# Reading a Nanobody Interface, One Mutant at a Time

The target is a DUF1307 domain-containing protein from Erysipelotrichaceae, and the binder is a nanobody.

Target sequence: MRKLTYGLVVLVLLVSGCQSKTKSTTVCTIAQDEMKVTLTLDAEGDTITKLTQQATTDLQTSFDQGLLNEDSVKQSADAVKEKLSKLKGASYKYTLKKTTLDETSVFDLTKADIDELIDAKILEIEGSTEKGLSLKKSVANYKEQGLTCKTK

Starting nanobody sequence: QVQLQESGGGLVQAGDSLRLSCTTSGSSFVEDPVGWFRQAPGEEREFGASISFDGSTNYADSVKGRFTISRDNAKNTVYLQMNSLKAEDTAVYYCAAYRFEWIDFIIRKLYWGQGTQVTVSS

In silico complex, binder last:
């Protein structure tokens, strides 16, 4: 009879049930053409609790080609701000200086409704978990998309 | 995911007209700025025409008066009507759209089609 093994299993279960999940921050970056993107993933254990996107875009070529101007960029960005303002836990802000566009999107996933984000096309439908967005799977997906990720 | 598709290219004679179409699968681009660009062999891609979200238009001098960009919101389509075609209008024609599209929290903004060939013979 292995009493030590039985006692060890009980101790492990009690400890796991009483402890908070480990907090972490992972930063993923990509620079592609005229845009630099930084994603910051705050997590508790394997659950992302907050996602922050910061993007810097050089619009000089699009302005030179006549596709965009200051007014069209601001109107498009204001539409994004309005769209995210209607979503729980989401916000967006931007600045435009000459042809440089700086943007910040924040998604507090402790307040957000994942189905709303999917319906709004912010998150694509996949084999999702009912318990939230996985840090491990998200980082793997971003690395496959070419982002470099580091946990701090 | 946004993908732009051009259609309506072909072989025509000088003086003829063509209408190019630009569409997207899966989502509306009714309010997006859209441009038509062209690239002849061995040349850089050049601006042709654009239409902004409010319907205002801009044209390169080389096509002004002959080309008309328009938008049909009901069909989710942007057109380039090309009249009085000349041999120098021979090029691959590209549409491009400025659209905020998300892929798993990442914003993407500028999208190009694959192009459609227009050949104008004398």
């Amino acid at each position: 009879m292995r009493k030590l093994t039985y006692g060890l299993v009980v101790l492990v279960l009690l400890v796991s049930g009483c402890q908070s999940k480990t907090k972490s921050t992972t930063v993923c970056t990509i620079a592609q053409d005229e845009m630099k993107v930084t994603l910051t993933l705050d997590a508790e254990g394997d659950t992302i609790t907050k996602l922050t996107q910061q993007a810097t875009t050089d619009l000089q070529t699009s302005f030179d080609q006549g596709l965009l101007n200051e007014d069209s960029v601001k109107q498009s960005a204001d539409a994004v701000k309005e769209k995210l303002s209607k979503l729980k836990g989401a916000s967006y802000k931007y600045t435009l200086k000459k042809t440089t566009l700086d943007e910040t999107s924040v998604f507090d996933l402790t307040k957000a409704d994942i189905d709303e984000l999917i319906d709004a096309k912010i998150l694509e439908i996949e084999g999702s978990t009912e318990k939230g967005l996985s840090l491990k799977k998200s980082v793997a997906n971003y690395k496959e998309q070419g982002l470099t990720c580091k946990t701090k | 995911q946004v993908q732009l598709q051009e259609s309506g290219g072909g072989l025509v004679q000088a003086g003829d007209s063509l209408r190019l179409s630009c569409t997207t699968s899966g989502s509306s681009f009714v309010e997006d700025p859209v441009g038509w660009f062209r690239q002849a062999p061995g040349e850089e891609r050049e601006f042709g025409a654009s239409i902004s979200f409010d319907g205002s238009t801009n044209y390169a001098d080389s096509v002004k008066g002959r080309f008309t960009i328009s938008r049909d919101n009901a069909k989710n389509t942007v057109y380039l009507q090309m009249n009085s075609l000349k041999a120098e209008d021979t090029a691959v024609y590209y549409c491009a759209a400025y659209r905020f599209e998300w892929i798993d929290f990442i914003i993407r903004k500028l999208y190009w089609g694959q192009g459609t060939q227009v050949t104008v013979s004398s």

Residues are numbered sequentially along each chain as shown, not by an antibody scheme. Every structure and outcome here is computed: predicted interface scores, not measured affinities, decide which mutant ranks higher.

The site on the target is a greasy groove with a polar rim. Strands supply M35, V37, L39, L51, Q53, S105 and F107, with E103 as a charged spot among them. Helices add L59, Q65, S76, V80 and L84, and loops add G66, L67, L68, I122, L123 and E124. In the starting model, the binder's CDR3 does most of the work. Its Y98, F100, W102, F105 and I106 cover nonpolar surface, D104 hydrogen-bonds near E124, and K109 pairs with E103. CDR1, CDR2 and framework residues F37 and F47 cover the helix and loop side.

Each mutant below is compared with the template, meaning the best design so far. The first template is the starting nanobody.

## 1. V34F, S50N and F105G

Briefly: V34F, S50N and F105G together, and binding? Predicted to impair it, by a large margin, so the template stays. In the template, S50 in CDR2 hydrogen-bonds to the backbone of the target's G66, and F105 in CDR3 covers L51, F107 and I122. V34, in CDR1, only grazes L67. The mutant has no placement the model trusts, so its new contacts can't be read. Glycine's lack of a side chain probably leaves the greasy patch under position 105 bare, but the three substitutions can't be separated.

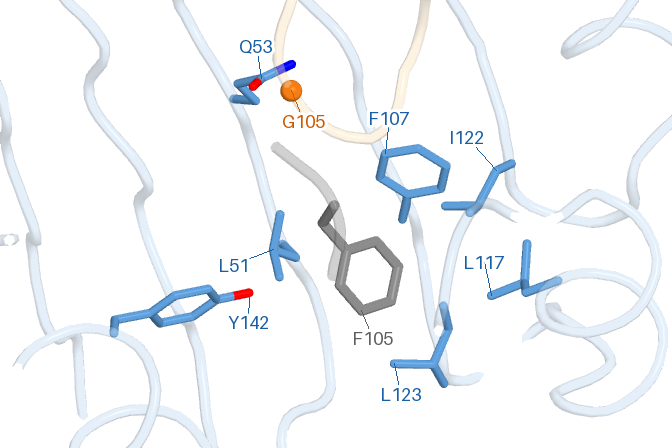
F105G laid onto the earlier design's pose, near target residues L51, F107 and I122, with the old side chain gray, the new one orange and the target blue. Only one of the repeated predictions is pictured each time, with dashes for its possible hydrogen bonds; the description keeps to bonds found in a majority of the models.

## 2. F105W and I106W

Would a mutant with F105W and I106W, both in CDR3, outcompete the template for the target? Plausibly not; the two look evenly matched, and the template stays. F105 loses its packing on L51, F107 and I122, and I106 loses L39 and L147. The new tryptophans only skim E124 and Q145. Elsewhere, binder F37 gains L67, F100 gains L101 and W102 gains Q53. Those gains may offset the losses, which would explain a tie.

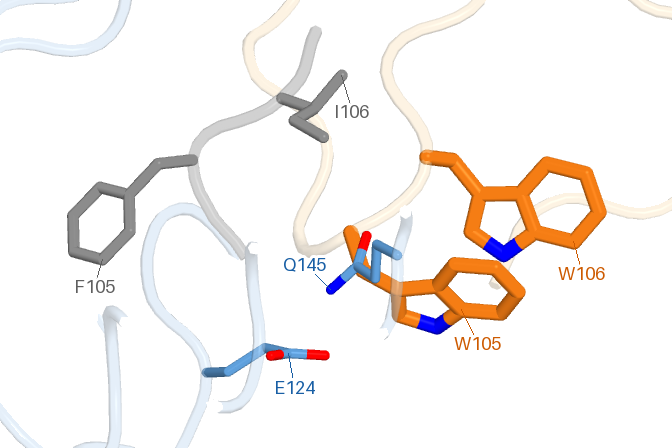
F105W and I106W with the old binder laid onto the new pose, near target residues E124 and Q145.

## 3. K109Y

Does K109Y weaken or strengthen the association of the binder with the target? It is predicted to weaken it greatly, and the template stays. K109 sits late in CDR3, where it lies against M35 and forms a salt bridge with the target's E103. The mutant yields no trustworthy pose. This is a single substitution, so the drop belongs to it. The likely reason is charge: tyrosine is neutral and can't replace lysine's pairing with E103.

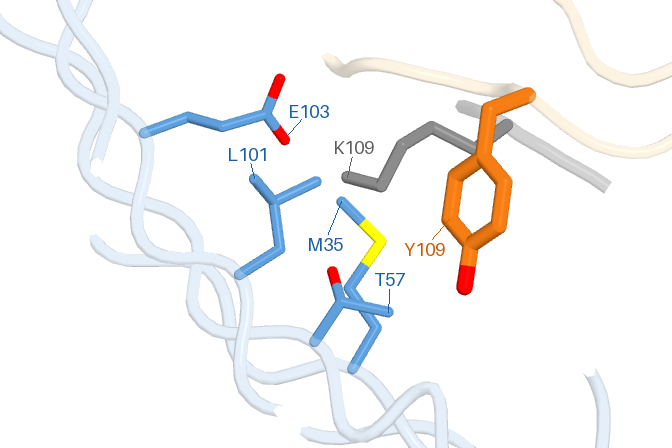
K109Y near target residues M35, T57, L101 and E103.

## 4. F100M, D104N and F105E

Briefly: F100M, D104N and F105E, all in CDR3, and binding? No real effect is predicted, and the template stays. M100 keeps the old contacts with S76 and A77. N104 still touches L123 and E124 but loses the hydrogen bonds D104 made to I122 and E124. E105 gives up the greasy contacts of F105 and places a negative charge near E124, which should be unfavorable. Against that, P33 gains S76 and F37 gains L67, perhaps enough to balance the account.

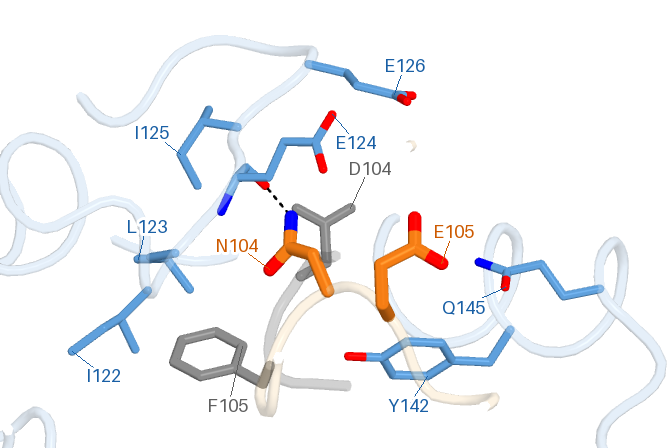
D104N and F105E near target residues I122, L123, E124 and Q145.

## 5. Y98F and W102F

Would a mutant with Y98F and W102F outcompete the template for the target? Yes, plausibly it would, and both CDR3 substitutions are carried forward. F98 keeps the contacts Y98 had, with L59 and L68. F102 stays on L84, S105 and I122, trading F107 for V80, while F100 also reaches L101. Phenylalanine is less polar than either residue it replaces, which plausibly suits these mostly nonpolar surroundings. The pair was tried together, so neither can claim the gain.

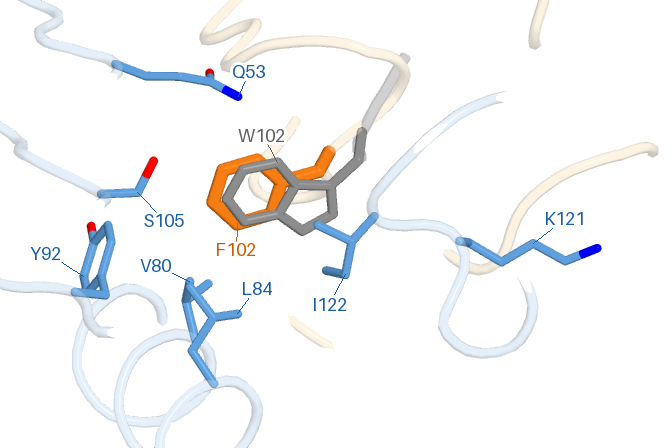
W102F near target residues V80, L84, S105 and I122.

## 6. F98G, F100L and F102L

Does combining F98G, F100L and F102L weaken or strengthen the association of the binder with the target? It is predicted to weaken it greatly, and the template stays. All three phenylalanines are in CDR3: F98 on L59 and L68, F100 among V73, S76, A77, V80 and L101, and F102 on V80, L84, S105 and I122. The mutant has no reliable pose. The likely cause is lost surface, since three aromatic rings vanish at once, though which loss matters most is unknown.

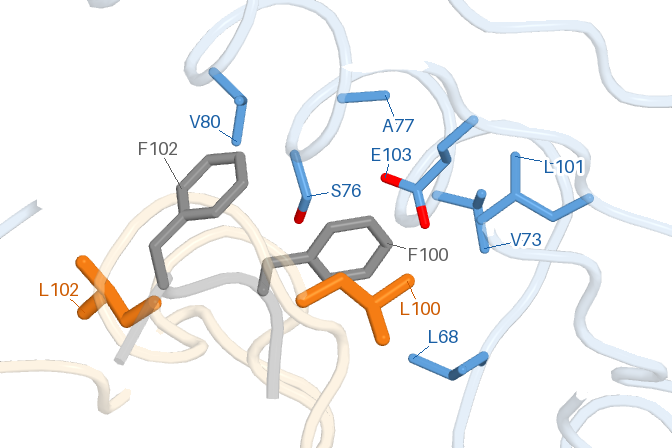
F100L and F102L near target residues V73, S76, V80 and L101.

## 7. G35N, F98L and D104V

Briefly: G35N, F98L and D104V, and binding? Predicted to impair it severely; the template stays. G35, in CDR1, brushes L67, F98 packs against L59 and L68, and D104 hydrogen-bonds to Q145 while sitting close to E124. Again no dependable pose emerges. Valine's side chain can't hydrogen-bond, so the link to Q145 would be lost, but the other two substitutions may share the blame.

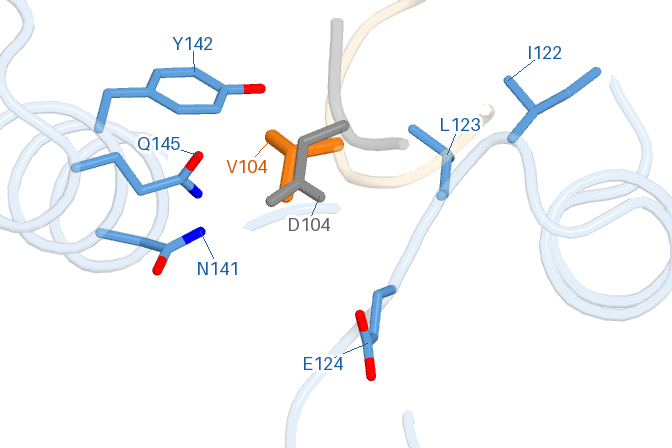
D104V near target residues L123, E124, N141 and Q145.

## 8. D32H

Would the D32H mutant outcompete the template for the target? Plausibly not; they look evenly matched, and the template stays. D32, in CDR1, only grazes S76, and H32 has no lasting contact at all. Around it, F29 gains V80 and K83, while E31 loses a backbone hydrogen bond to S76, S52 loses S72 and F100 loses V73. A residue at the edge of the interface probably has little to lose, and the neighbors' changes seem to cancel.

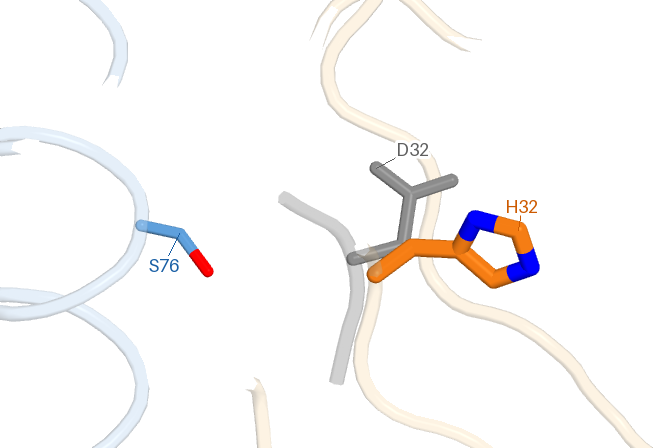
D32H near target residue S76.

## 9. E31F

Does E31F weaken or strengthen the association of the binder with the target? It is predicted to strengthen it, and F31 joins the template. In CDR1, E31 hydrogen-bonds through its backbone to S76 and touches A79. F31 keeps both contacts and adds K83, while F53 gives up Q75. As this is a lone substitution, the gain is its own. The likely reason is that the larger, nonpolar ring covers more of the helix around A79 and the carbon chain of K83.

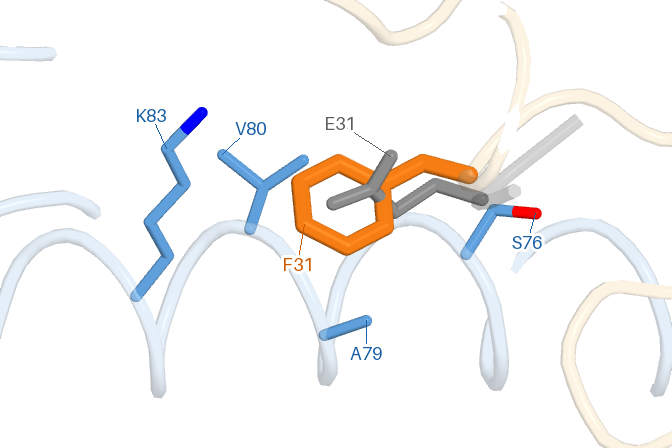
E31F near target residues S76, A79 and K83.

## 10. F100Y, I106P and I107G

Briefly: F100Y, I106P and I107G, all in CDR3, and binding? Predicted to improve it, so all three are carried forward. The whole pose shifts. F100 sat on V73, S76, A77 and L101; Y100 now reaches Q53, Y92, E103 and S105, with hydrogen bonds to Q53 and S105. P106 trades Q53, A55 and E103 for L39 and Y142, and G107 merely skims the strands. N58 gains a hydrogen bond to the backbone of G66, but E101 loses its salt bridge with K83. Tyrosine's hydroxyl plausibly helps in this more polar spot, though the three substitutions share the credit.

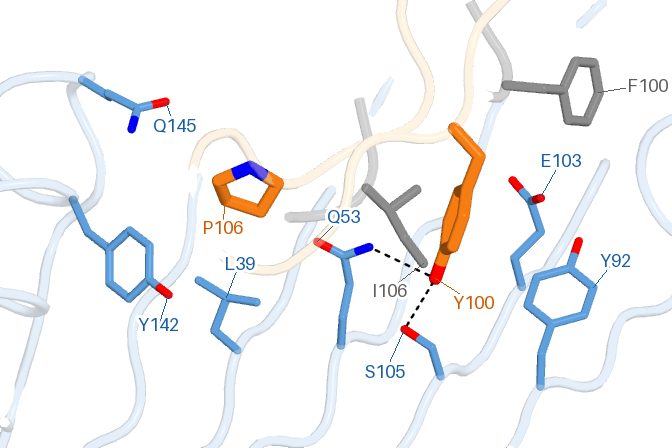
F100Y and I106P near target residues L39, Q53, S105 and Y142.

## 11. D54G, R99G and F105H

Would a mutant with D54G, R99G and F105H outcompete the template for the target? Yes, plausibly it would, and all three are carried forward. In CDR2, D54 contacts Q75 through its side chain; G54 instead hydrogen-bonds to Q75 through its backbone. In CDR3, position 99 has no steady contact before or after. F105, which since the pose shift only skims E124 and Q145, becomes H105, hydrogen-bonded to E124. A polar ring that can carry positive charge plausibly suits that acidic neighbor better, but the gain belongs to the set.

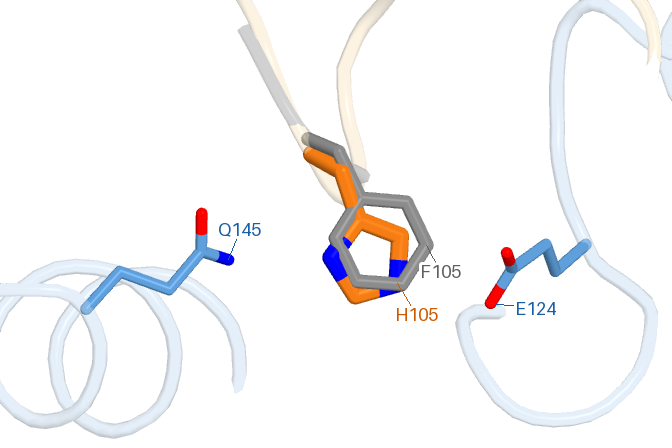
F105H near target residues E124 and Q145.

## 12. R108G

Does R108G weaken or strengthen the association of the binder with the target? It is predicted to weaken it greatly, and the template stays. In the current pose, CDR3 residue R108 packs against T57 and forms a salt bridge with E103, the acidic residue K109 paired with at the start. G108 only grazes M35. Binder residues Q1 and F31 also lose their backbone hydrogen bonds, to E124 and S76, while F29 picks up K83, L84 and A120. The probable main cost is the lost positive charge opposite E103.

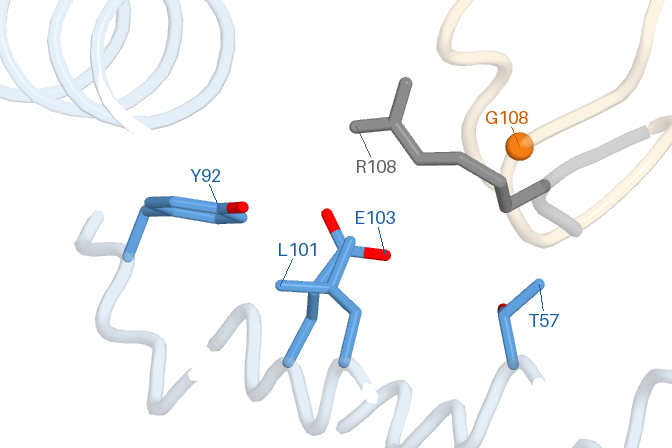
R108G near target residues T57 and E103.

## 13. I103S

Briefly: I103S and binding? Predicted to impair it, so the template stays. I103, in CDR3, is buried against L51, F107 and L123, and its backbone hydrogen-bonds to Q53 and Y142. S103 keeps L123, adds E124 and swaps those backbone bonds for one to Q145. D104 also loses hydrogen bonds to E124 and N141. Serine is small and polar, so it likely fills this greasy pocket poorly.

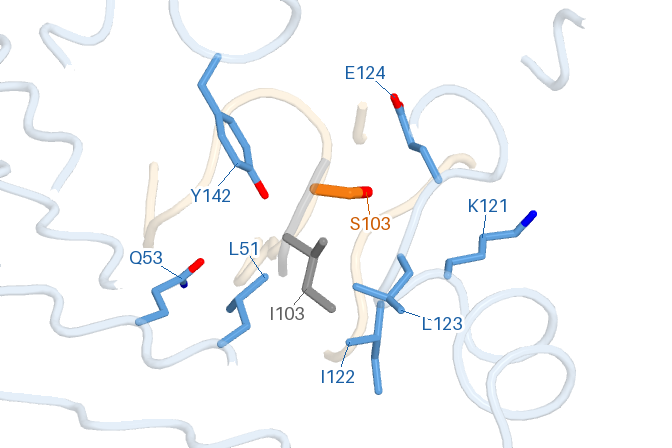
I103S near target residues L51, Q53, L123 and Y142.

## 14. F31Y, G54F and I103P

Would a mutant with F31Y, G54F and I103P outcompete the template for the target? No, plausibly it would lose by a wide margin, and the template stays. Y31 drops the backbone hydrogen bond to S76 and the contact with K83. F54 packs on Q75 without the backbone hydrogen bond G54 made. P103 keeps F107 and L123 and gains I122, but loses L51 and the backbone bond to Q53. The lost hydrogen bonds point the right way, yet so much contact survives that the size of the drop isn't fully explained.

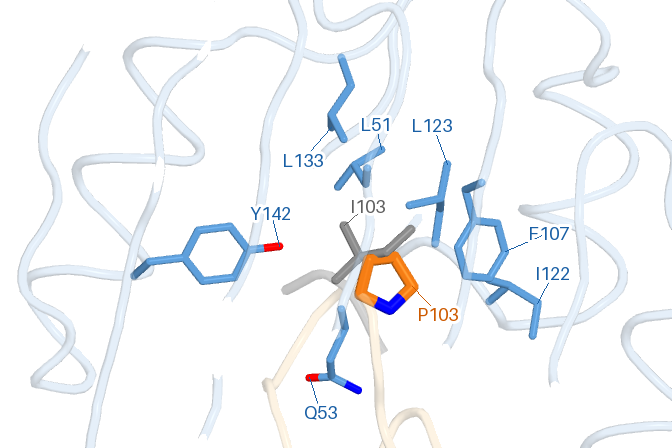
I103P near target residues L51, Q53, F107 and Y142.

## 15. D104N

Does D104N, alone this time, weaken or strengthen the association of the binder with the target? It is predicted to do neither, and the template stays. D104 hydrogen-bonds to the backbone of E124 through its side chain, and to N141 and Q145 through its backbone. N104 keeps every one of these contacts and removes the negative charge facing E124. Asparagine is nearly the same size and still hydrogen-bonds, which probably explains the tie; relieving the like charges brings no visible gain.

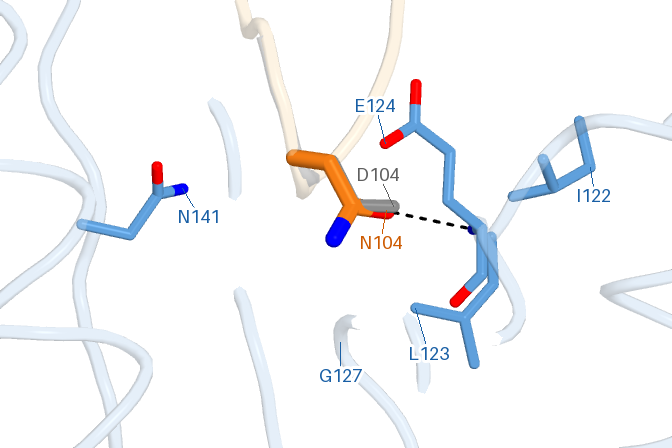
D104N near target residues E124 and N141.

## 16. F102W

Briefly: F102W and binding? No real effect is predicted, and the template stays. This restores the starting residue at a CDR3 position now surrounded by L84, S105, F107 and I122. W102 keeps the nonpolar contacts, adds V80 and hydrogen-bonds to S105. Either large aromatic ring seems to fill the space well enough, and the extra contacts don't show up as a better rank.

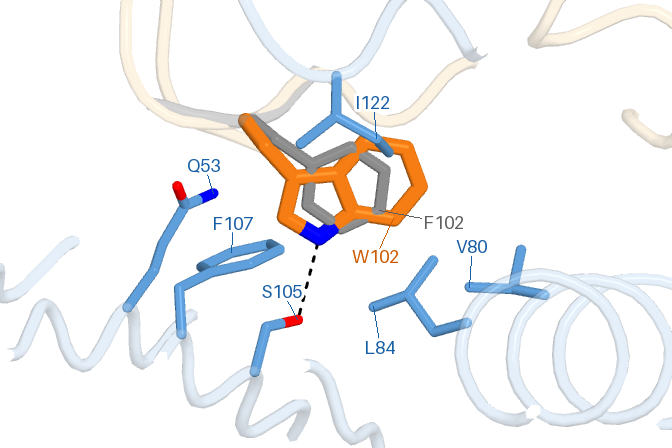
F102W near target residues V80, L84, S105 and I122.

## 17. Y100Q and G107R

Would a mutant with Y100Q and G107R, both in CDR3, outcompete the template for the target? No, plausibly it would lose, and the template stays. Y100 hydrogen-bonds to Q53 and S105 and packs on A55, Y92 and E103; Q100 keeps none of that and touches only V80. R107 does gain M35 and a hydrogen bond to Q145, but F31 loses S76, A79 and K83. Losing tyrosine's aromatic ring is a plausible cost, although the two substitutions aren't separated.

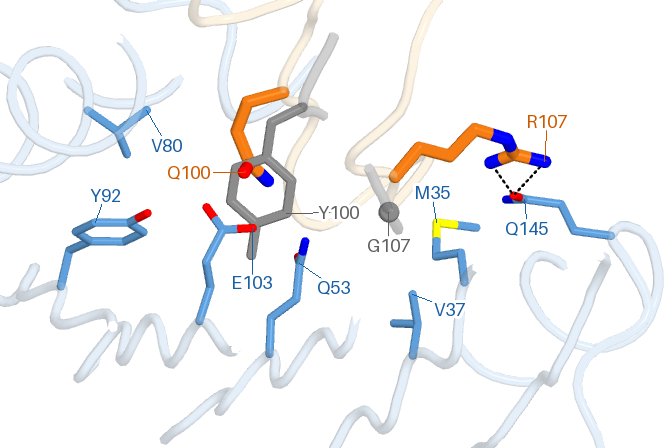
Y100Q and G107R near target residues M35, Q53, Y92 and Q145.

## 18. P106T

Does P106T weaken or strengthen the association of the binder with the target? It is predicted to weaken it, and the template stays. P106, in CDR3, packs firmly on V37, L39, Q53 and Y142. T106 only skims V37, L39, Q53 and Q145. Q1 and F31 also lose their backbone hydrogen bonds to E124 and S76, while F29 gains K83 and L84. Threonine's hydroxyl makes it more polar than proline, a likely poor match for V37 and L39.

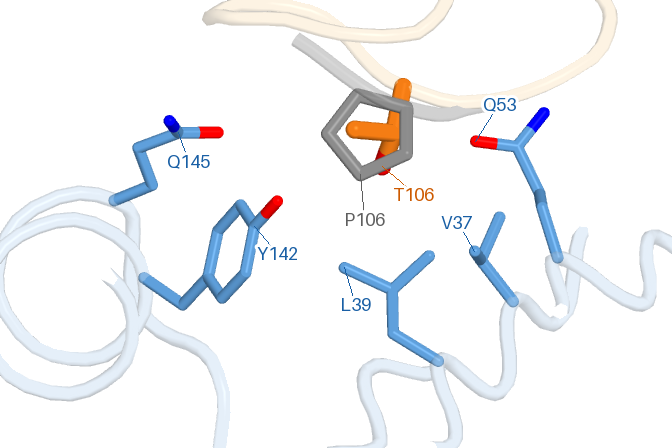
P106T near target residues V37, L39, Q53 and Y142.

## The best design

The overall best is the mutant that brought in D54G, R99G and F105H on top of the earlier gains. It is predicted to rank far above the starting nanobody, with a confident modelled interface.

Final nanobody sequence: QVQLQESGGGLVQAGDSLRLSCTTSGSSFVFDPVGWFRQAPGEEREFGASISFGGSTNYADSVKGRFTISRDNAKNTVYLQMNSLKAEDTAVYYCAAFGYEFIDHPGRKLYWGQGTQVTVSS

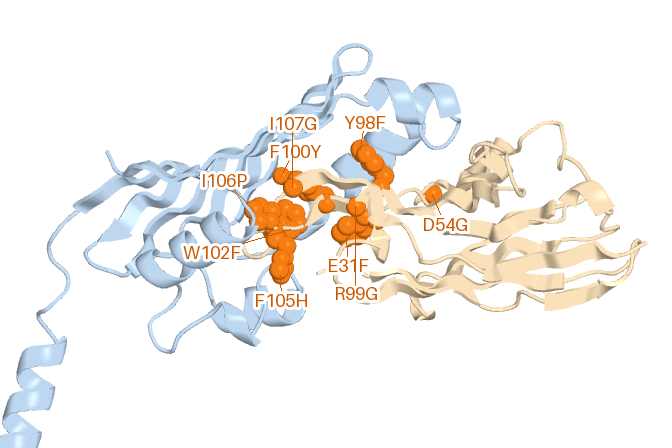
The whole final complex, target in pale blue and binder in pale orange, with side chains that differ from the start as orange spheres.

## What this target wants from a binder

The predictions favor a CDR3 that fills the groove with nonpolar side chains and meets its polar spots precisely.

Position 103 wants a bulky nonpolar residue: isoleucine beats serine, and proline appears only in a losing set. Position 102 favors a large aromatic, with phenylalanine and tryptophan about equal in the final setting. An aromatic at 98 looks sensible against L59 and L68, since glycine and leucine appear only in mutants that fall far behind, but always with other substitutions. In the final pose, proline at 106 is preferred to threonine.

The target's E103 wants a positive partner. K109 fills that role at the start and R108 after the shift, and removing either in its own pose is predicted to be very costly. Near Q53 and S105, tyrosine at 100 offers both a ring and hydrogen bonds, though its evidence comes from combined substitutions.

Around E124, position 104 accepts aspartate or asparagine; valine fares badly, but only in company. Position 105 tolerates several side chains, and histidine belongs to the best set. On the helix side, phenylalanine at 31 is a clear predicted gain over glutamate, while position 32 matters little, at least for histidine.

What to avoid: stripping out several aromatics together, putting small polar residues in the greasy groove, and leaving E103 without its positive partner.